The target is a peptidylprolyl isomerase from Thioalkalivibrio, and the binder is a single small protein chain.

Target sequence: MPPNHEASDRCVRNGDHVHLRYSIRPEGELPLNTAGLDADEHEIRLRIGTETPPLPGLDEAVLGLATGQPEELEIPAARAFGERRPELVFEAVRDNLPADVRLEPGLPLYTGDESGRRAWQLRVVELTERGALLDGNHPLAGHPLRIRATVLAIKD

Starting binder sequence: MKYFKMKDIDIIISSEALKDEENIKRVLSTLVEMLKNLGLDEISLYVDGEFYLKMKIDKGKLEVEASDKEKSEEIIRFLMEEYNQ

Co-folded model of the target and the binder:
């Protein structure tokens, strides 16, 4: 299919197979590492619209881009890791907290079923008279993601 | 990194989180998920600092106590349907 490779070809659209270089722009103290992410540059190949991107919203963010130029992009929080959910912030009394850990704001804790299959990451927000206020939101909930991306190649 | 097990928690939210039917159902469904999937015995929900509802597992059955008798039947029905899925 030689004509399709050459005809296509300055802007990303749904269905394209793209070669991307991207990085997440670290802004302030955004907790990328806590979310299992980094600010390093990555090169990937991605079929737009059919493959799950390595970063939520990246496939939508690169639509319409031409090859060759680095672009500054934003993935809104709703398309990234979602908005903050207030029901995921709760108080746990001291008897329900690990006895052998000094609790302090920012401390990560993990809970789930006894098998560990459904581990849930929590963060200590503050100590309370009864125990601690914990936050179970994704570390990047409520944050848009700023991305620097270069489309290196577009194929049909 | 420390793995641990919780039995009961208190959730304190503002009434803004319950501003419409969609938000109410989302919050209630989340409570059911937490109760089922984290092995909790009890969740107490407070809205604007006041008791709103309590969910507890007793002998494998969900029990619900709500602050408002007029709304408790509808809330309990929703929670029971979600829990038994």
């Amino acid at each position: 299919m030689p004509p399709n490779h050459e005809a296509s070809d300055r802007c990303v659209r749904n269905g394209d197979h793209v070669h991307l270089r991207y990085s997440i722009r670290p802004e302030g103290e955004l907790p990328l590492n806590t979310a299992g992410l980094d600010a390093d540059e990555h090169e990937i190949r991605l079929r737009i619209g059919t493959e799950t991107p390595p970063l939520p919203g990246l496939d939508e963010a690169v639509l319409g881009l031409a090859t060759g130029q680095p672009e500054e992009l934003e993935i809104p929080a709703a398309r990234a890791f979602g908005e903050r959910r207030p029901e995921l912030v709760f108080e746990a009394v001291r008897d329900n907290l690990p006895a052998d850990v000094r609790l302090e704001p920012g401390l990560p804790l993990y809970t789930g079923d006894e098998s560990g299959r459904r581990a849930w990451q929590l963060r200590v927000v503050e100590l309370t008279e009864r125990g601690a206020l914990l936050d179970g939101n994704h570390p990047l909930a409520g944050h848009p993601l700023r991305i620097r991306a270069t489309v290196l190649a577009i194929k049909d | 990194m420390k793995y641990f097990k919780m039995k009961d928690i208190d959730i304190i939210i503002s009434s803004e989180a319950l501003k419409d039917e969609e938000n109410i159902k989302r919050v209630l469904s989340t409570l059911v998920e937490m109760l089922k999937n984290l092995g909790l015995d009890e969740i107490s929900l407070y809205v604007d600092g006041e008791f709103y509802l309590k969910m507890k597992i007793d002998k494998g059955k969900l029990e619900v106590e709500a602050s408002d008798k007029e709304k408790s039947e509808e809330i309990i029905r929703f929670l029971m349907e979600e829990y038994n899925q």

All structures here are computed models, and the effect of each mutation was likewise judged from computed interface scores, not measured in an experiment.

Modeling suggested that, upon Ile11Leu/Ile12Glu, the starting binder lost affinity for the target. Both residues sit in a binder loop. Ile11 had packed against the target's Glu87 and Phe90, and Leu11 still did. Ile12 had only grazed the target's Val89, and Glu12 made no lasting contact. Binder Val27, on a helix, also lost its packing on Glu87. An acid at position 12 may suit this surface poorly, since the target already presents Glu87 and Glu91 nearby. The starting design remained the best design so far.

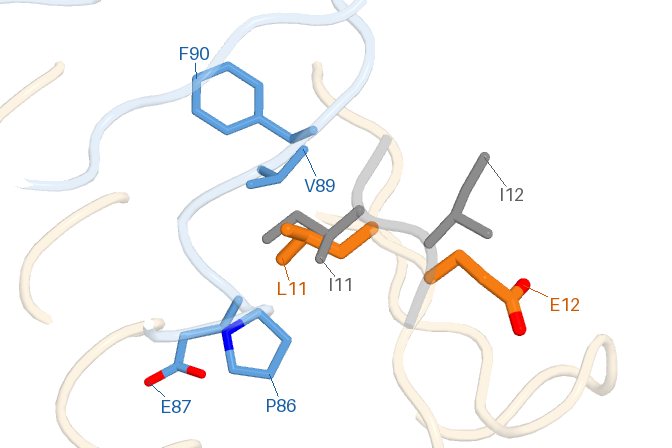
Ile11Leu and Ile12Glu in close-up, with the old side chains in gray, the new ones in orange, and the target's Pro86, Glu87, Val89 and Phe90 in blue. Each close-up shows one of several predicted models, with close polar atoms joined by dashes; the text follows the consensus of the predictions, so the two can differ.

As a result of Lys2Arg/Ile12Arg, affinity toward the target was predicted to be gained. Lys2, near the start of the binder, had packed on the target's Val101 and Leu109 and paired backbone to backbone with Tyr110. In the new model, Arg2 instead formed a salt bridge with the target's Asp100. Arg12 replaced a light touch on Val89 with a position near the target's Arg130, a like charge that should not help by itself. The attraction between Arg2 and Asp100 may explain the gain, but the two mutations were not separated. Both were carried forward in the new best design so far.

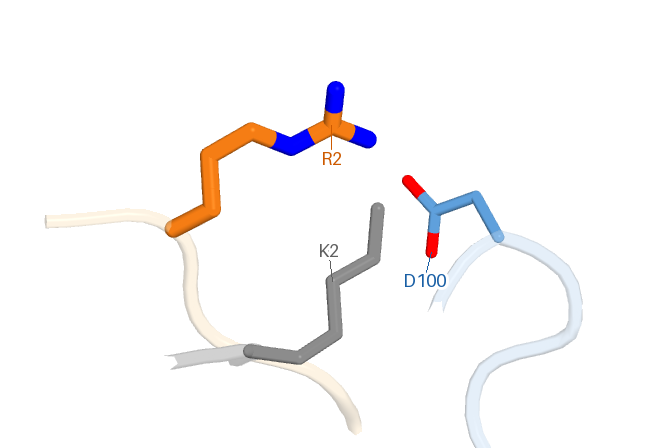
Lys2Arg beside the target's Asp100, with the old binder laid onto the new pose.

Per the model, Asp8Asn probably did not alter affinity for the target. Position 8 lies in the same binder loop, where its backbone hydrogen-bonded to the target's Asn96. That bond was still there in the mutant. Because the backbone made the contact, losing the side chain's negative charge probably mattered little. The mutation was not kept.

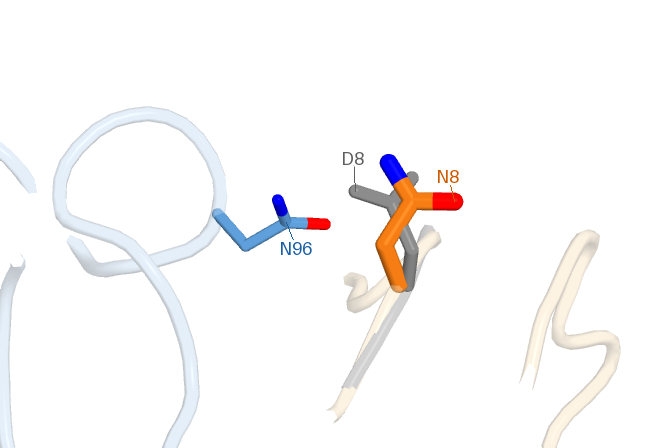
Asp8Asn beside the target's Asn96.

Following Asp10Asn/Asn37Arg, predicted binding to the target was unaltered. Loop residue Asp10 had paired through its backbone with the target's Glu91, close to that residue's like charge, and had formed a salt bridge with Arg130. Asn10 kept only the backbone pairing. On the helix, Asn37 had hydrogen-bonded to and packed on the target's Arg118; Arg37 turned to the backbone of Ala119 and to Trp120. Removing the charge at position 10 gave up an attraction to Arg130 but also a repulsion from Glu91, and the two may have roughly cancelled. Neither mutation was kept.

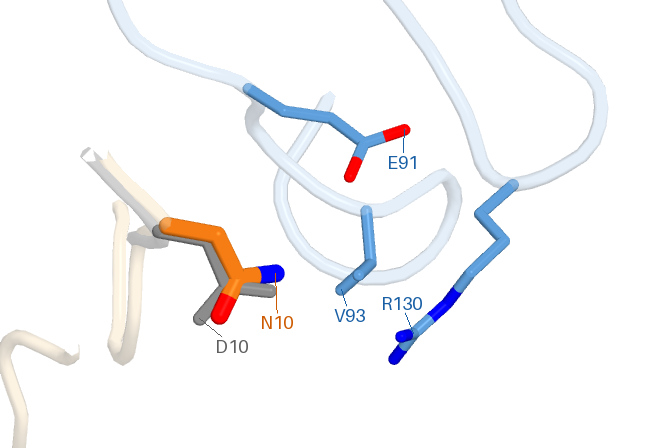
Asp10Asn beside the target's Glu91, Val93 and Arg130.

Modeling suggested that, upon Val27Asn, the binder lost affinity for the target. Val27 sits on the helix and packed on the target's Glu87, presumably against the nonpolar part of that side chain. Asn27 was modelled against the same residue, so the list of contacts does not show the loss. A polar amide is probably a poorer packing partner there than valine's nonpolar side chain. The best design so far kept Val27.

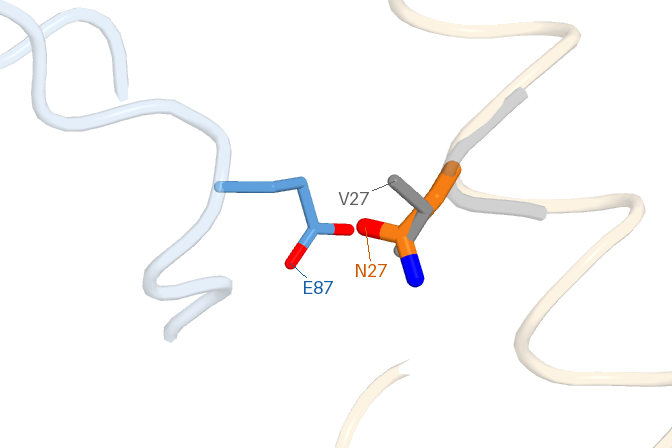
Val27Asn beside the target's Glu87.

As a result of Lys7Ala/Met34Asp, a large share of the predicted affinity toward the target was lost. Lys7 had offered its backbone to the target's Asn96, and Ala7 kept that hydrogen bond. Met34, on the helix, had packed on the target's Phe90 and Trp120, whereas Asp34 kept only Trp120. A short, charged side chain is a poor replacement for methionine between two aromatic residues, which may account for much of the drop, though the mutations were not tested apart. Both were dropped.

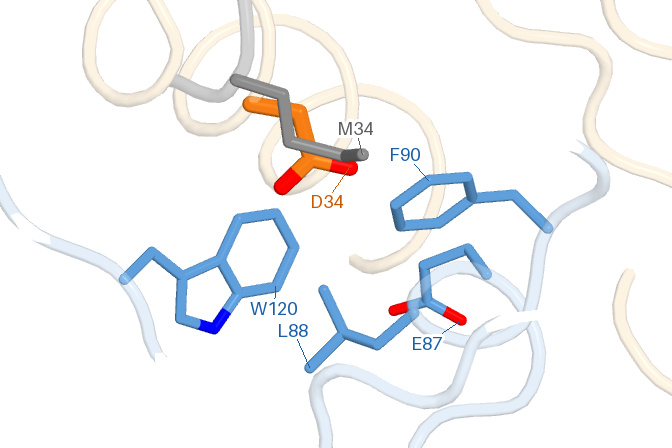
Met34Asp beside the target's Glu87, Leu88, Phe90 and Trp120.

Per the model, Ile11Arg/Leu38Thr probably lowers affinity for the target by a wide margin. Ile11 had packed on the target's Glu87 and Phe90, and Leu38, at the end of the helix, on Trp120. The mutant's model was too uncertain to say what Arg11 or Thr38 touched. Both mutations replaced a nonpolar side chain with a polar one, which may have weakened the packing, but neither can be singled out. The best design so far stood.

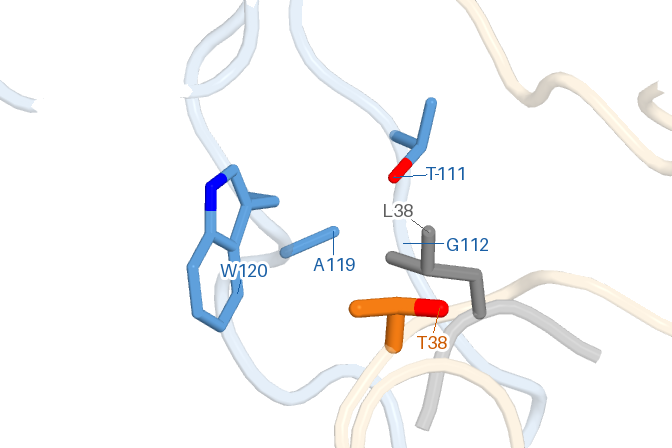
Leu38Thr beside the target's Thr111, Gly112, Ala119 and Trp120.

Following Arg12Glu/Ile13Pro, predicted binding to the target was strongly reduced. Arg12 had sat near the target's Arg130, yet Glu12, despite its opposite charge, settled into no contact. Ile13 had packed on the target's Pro86, and Pro13 did not. Nearby, binder Asp10 lost its backbone pairing with Glu91. New contacts also appeared, including a salt bridge from binder Glu33 to the target's Arg85, but they did not make up the difference. The smaller proline may simply have been unable to fill isoleucine's place, although Glu12 could share the blame. Arg12 and Ile13 stayed.

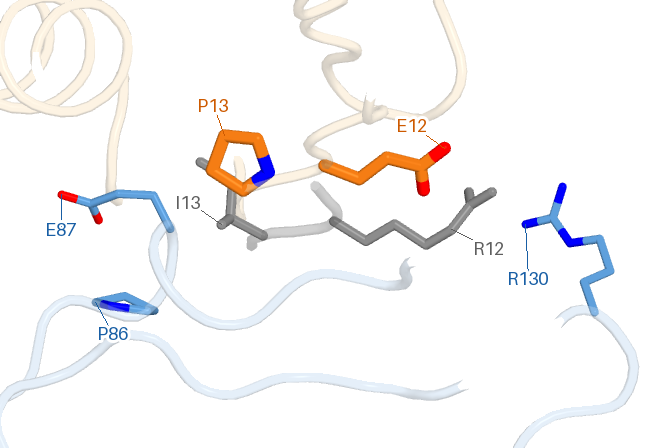
Arg12Glu and Ile13Pro beside the target's Pro86, Glu87 and Arg130.

Modeling suggested that, upon Asp8Thr/Lys36Asp, the binder retained its affinity for the target. The backbone hydrogen bond from position 8 to the target's Asn96 gave way to light touches on Ala92, Val93 and Asn96. Lys36, on the helix, had only brushed the target's Arg118, and Asp36 did the same. Neither side chain had much contact to lose, which fits the flat result. The mutations were not carried forward.

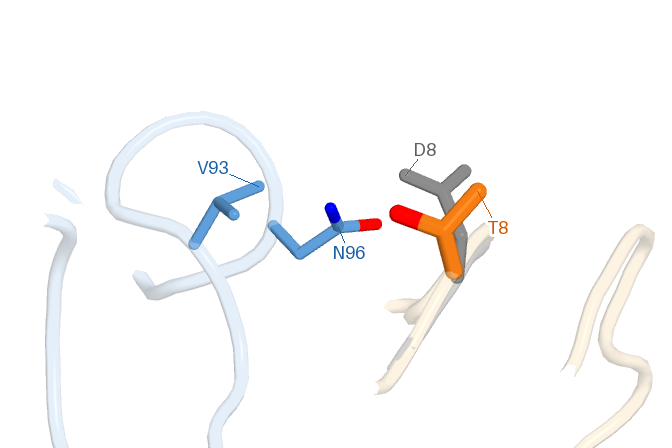
Asp8Thr beside the target's Val93 and Asn96.

As a result of Leu38Met, affinity toward the target was predicted to be gained. Leu38 had packed only on the target's Trp120. Met38 packed on Phe90, Thr111 and Trp120, and its backbone hydrogen-bonded to Thr111. Elsewhere, binder Glu33 formed a salt bridge with the target's Arg85, while Met34 let go of Trp120. Methionine's longer, more flexible side chain probably lets it cover more of this nonpolar patch. Met38 became part of the best design so far.

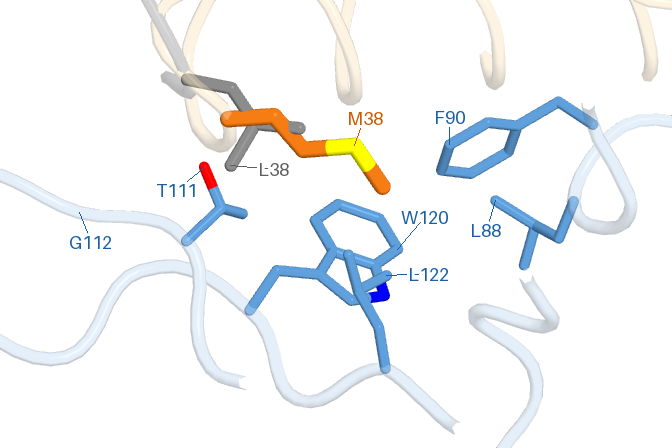
Leu38Met beside the target's Leu88, Phe90, Thr111, Gly112, Trp120 and Leu122.

Per the model, Tyr3Phe/Met38Gly probably lowers affinity for the target. Tyr3, in the first loop, had packed on the target's Tyr110, Asp113 and Glu114; Phe3 kept Tyr110 and moved to Ala119. Gly38 retained the backbone hydrogen bond to Thr111 but none of methionine's packing. The salt bridge between binder Glu33 and target Arg85 also disappeared. Glycine has no side chain to cover Phe90 and Trp120, a likely cost, though Phe3 may have contributed. Tyr3 and Met38 were kept.

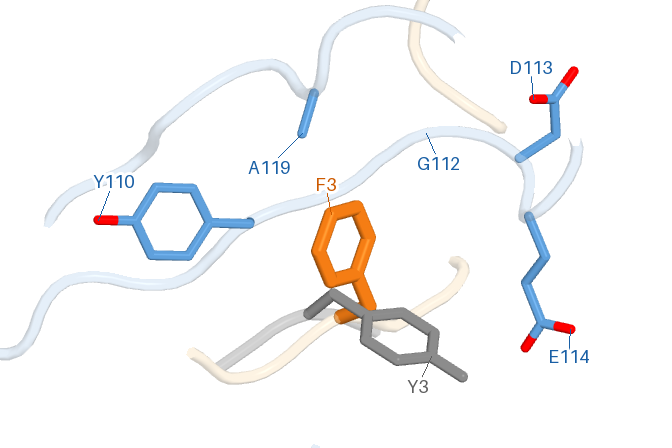
Tyr3Phe beside the target's Tyr110, Gly112, Asp113, Glu114 and Ala119.

Following Lys5Pro/Leu31Tyr, predicted binding to the target was strongly reduced. Lys5 had lightly touched the target's Asn96, Thr111 and Gly112, and Pro5 touched only Thr111. On the helix, Tyr31 actually gained contact, packing on the target's Glu87 and hydrogen-bonding to its backbone. Meanwhile, the neighboring binder residue Phe4 lost its packing on Asn96, Leu97 and Leu122. Proline's rigidity may have disturbed Phe4, but the pair leaves this unproven. Neither mutation was kept.

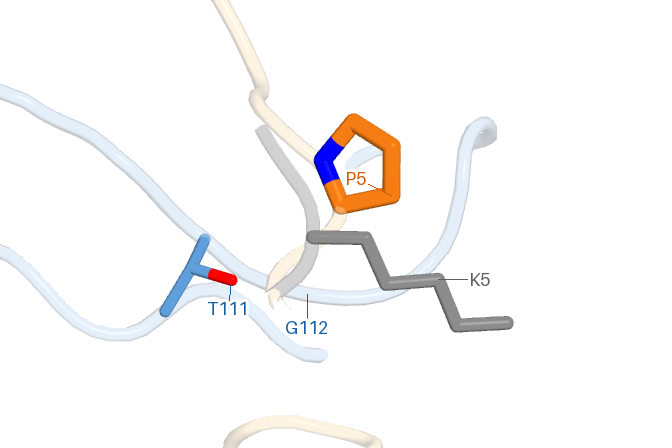
Lys5Pro beside the target's Thr111 and Gly112.

Modeling suggested that, upon Ile11Pro/Gly39Glu, the binder gained affinity for the target. Pro11 kept isoleucine's packing on the target's Glu87 but gave up Phe90. Gly39, just past the helix, had touched nothing steadily, whereas Glu39 packed on the target's Gly112. The side chain of binder Lys5 also hydrogen-bonded to Gly112's backbone, while hydrogen bonds from positions 7 and 8 to Asn96 were lost. With contacts both won and lost, the model does not settle which change mattered. Both mutations entered the best design so far.

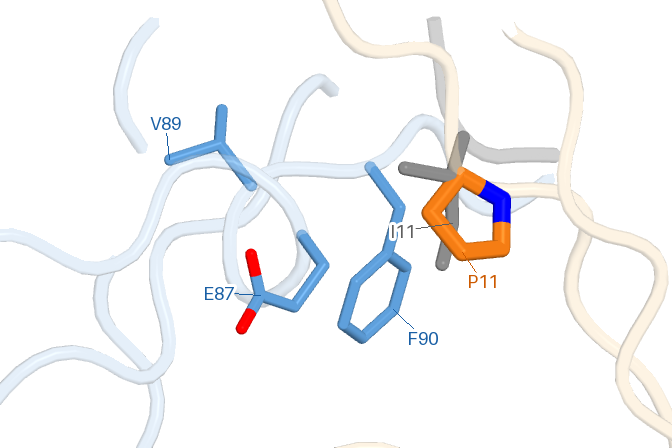
Ile11Pro beside the target's Glu87, Val89 and Phe90.

As a result of Asp10Ser, affinity toward the target was predicted to be neither gained nor lost. In the current best model, Asp10 only brushed the target's Glu91, and Ser10 made no steady contact. Binder Lys5 and Met6 lost their contacts with Gly112 and Asn96, respectively. So slight a contact at position 10 probably left little to lose. Asp10 stayed.

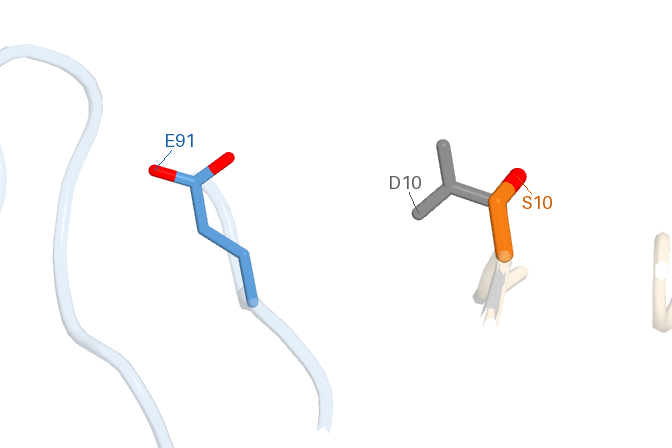
Asp10Ser beside the target's Glu91.

Per the model, Tyr3Glu/Glu33Phe probably lowers affinity for the target, and by a large amount. Tyr3 had packed on the target's Tyr110, which Glu3 only grazed. Glu33, on the helix, had formed a salt bridge with the target's Arg85 and packed on Trp120; Phe33 kept only the packing. Replacing an aromatic side chain with a charged one beside Tyr110 is a plausible cause, but so is the lost salt bridge, and the pair does not separate them. Both original residues stayed.

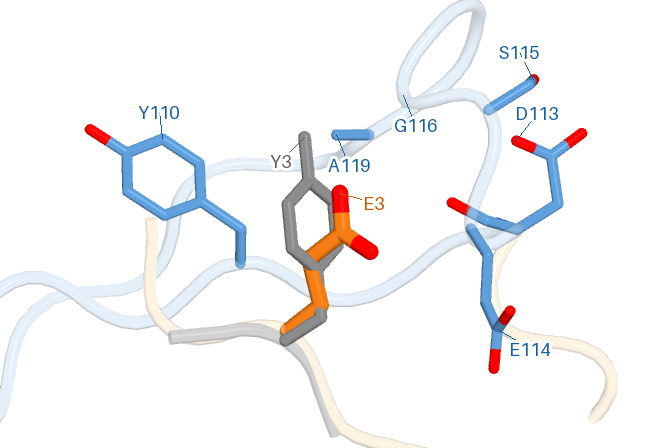
Tyr3Glu beside the target's Tyr110, Asp113, Glu114, Ser115, Gly116 and Ala119.

Following Leu31Val, predicted binding to the target was unaltered. Leu31 had packed on the target's Glu87 from the helix, and the shorter Val31 no longer reached it steadily. Hydrogen bonds from binder positions 7 and 8 to the target's Asn96 returned, which may have offset the loss. The mutation was not adopted.

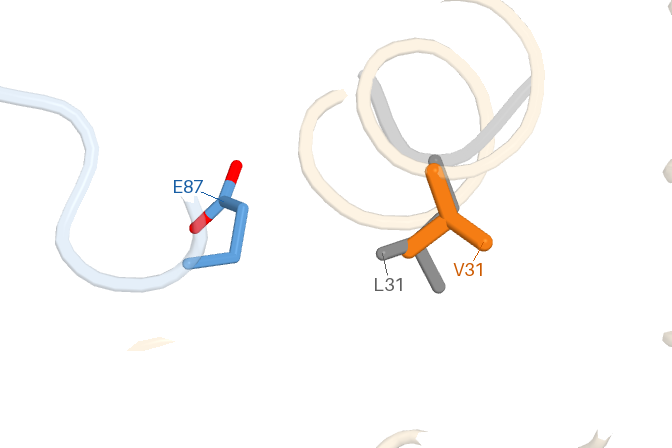
Leu31Val beside the target's Glu87.

The best design overall therefore carried Lys2Arg, Ile11Pro, Ile12Arg, Leu38Met and Gly39Glu, and was predicted to bind far better than the starting design.

Final binder sequence: MRYFKMKDIDPRISSEALKDEENIKRVLSTLVEMLKNMELDEISLYVDGEFYLKMKIDKGKLEVEASDKEKSEEIIRFLMEEYNQ

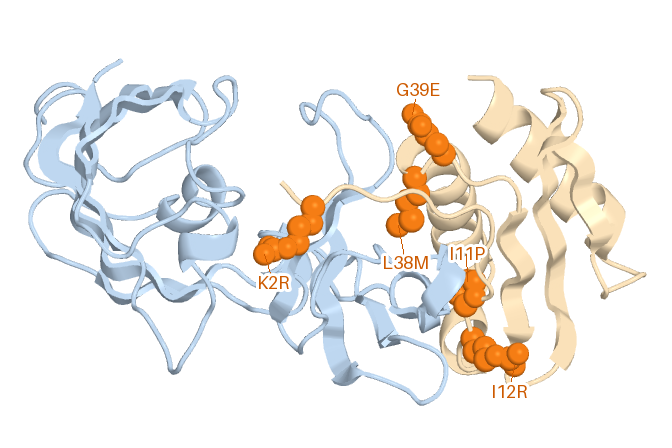
The whole final complex, with the target in pale blue, the binder in pale orange, and the side chains that differ from the starting design as orange spheres.

For this target, the predictions favor a binder that covers the nonpolar surface around Phe90, Thr111 and Trp120 with flexible, nonpolar side chains. Methionine at position 38 has the clearest support: it improved on leucine by itself, and glycine and threonine appeared only in weaker pairs. Met34 serves the same region, and aspartate there came with a large loss. Val27 should stay nonpolar, as asparagine alone weakened predicted binding. Ile13 also looks worth keeping.

In the first loop, the models favor Tyr3 against the target's Tyr110, and Phe4, whose broad packing and backbone pairing make it look central, although it was never mutated. Proline at position 5 is best avoided, with the doubt that it was tested only in a pair. Charge matters at the edges: Glu33 can pair with the target's Arg85, and glutamate at position 12 accompanied losses twice, while arginine there was part of a gain. Proline at 11 and glutamate at 39 are supported only together. Positions 8 and 10 tolerated every change tried, as did 31 when leucine became valine, so they offer room for changes made for other reasons.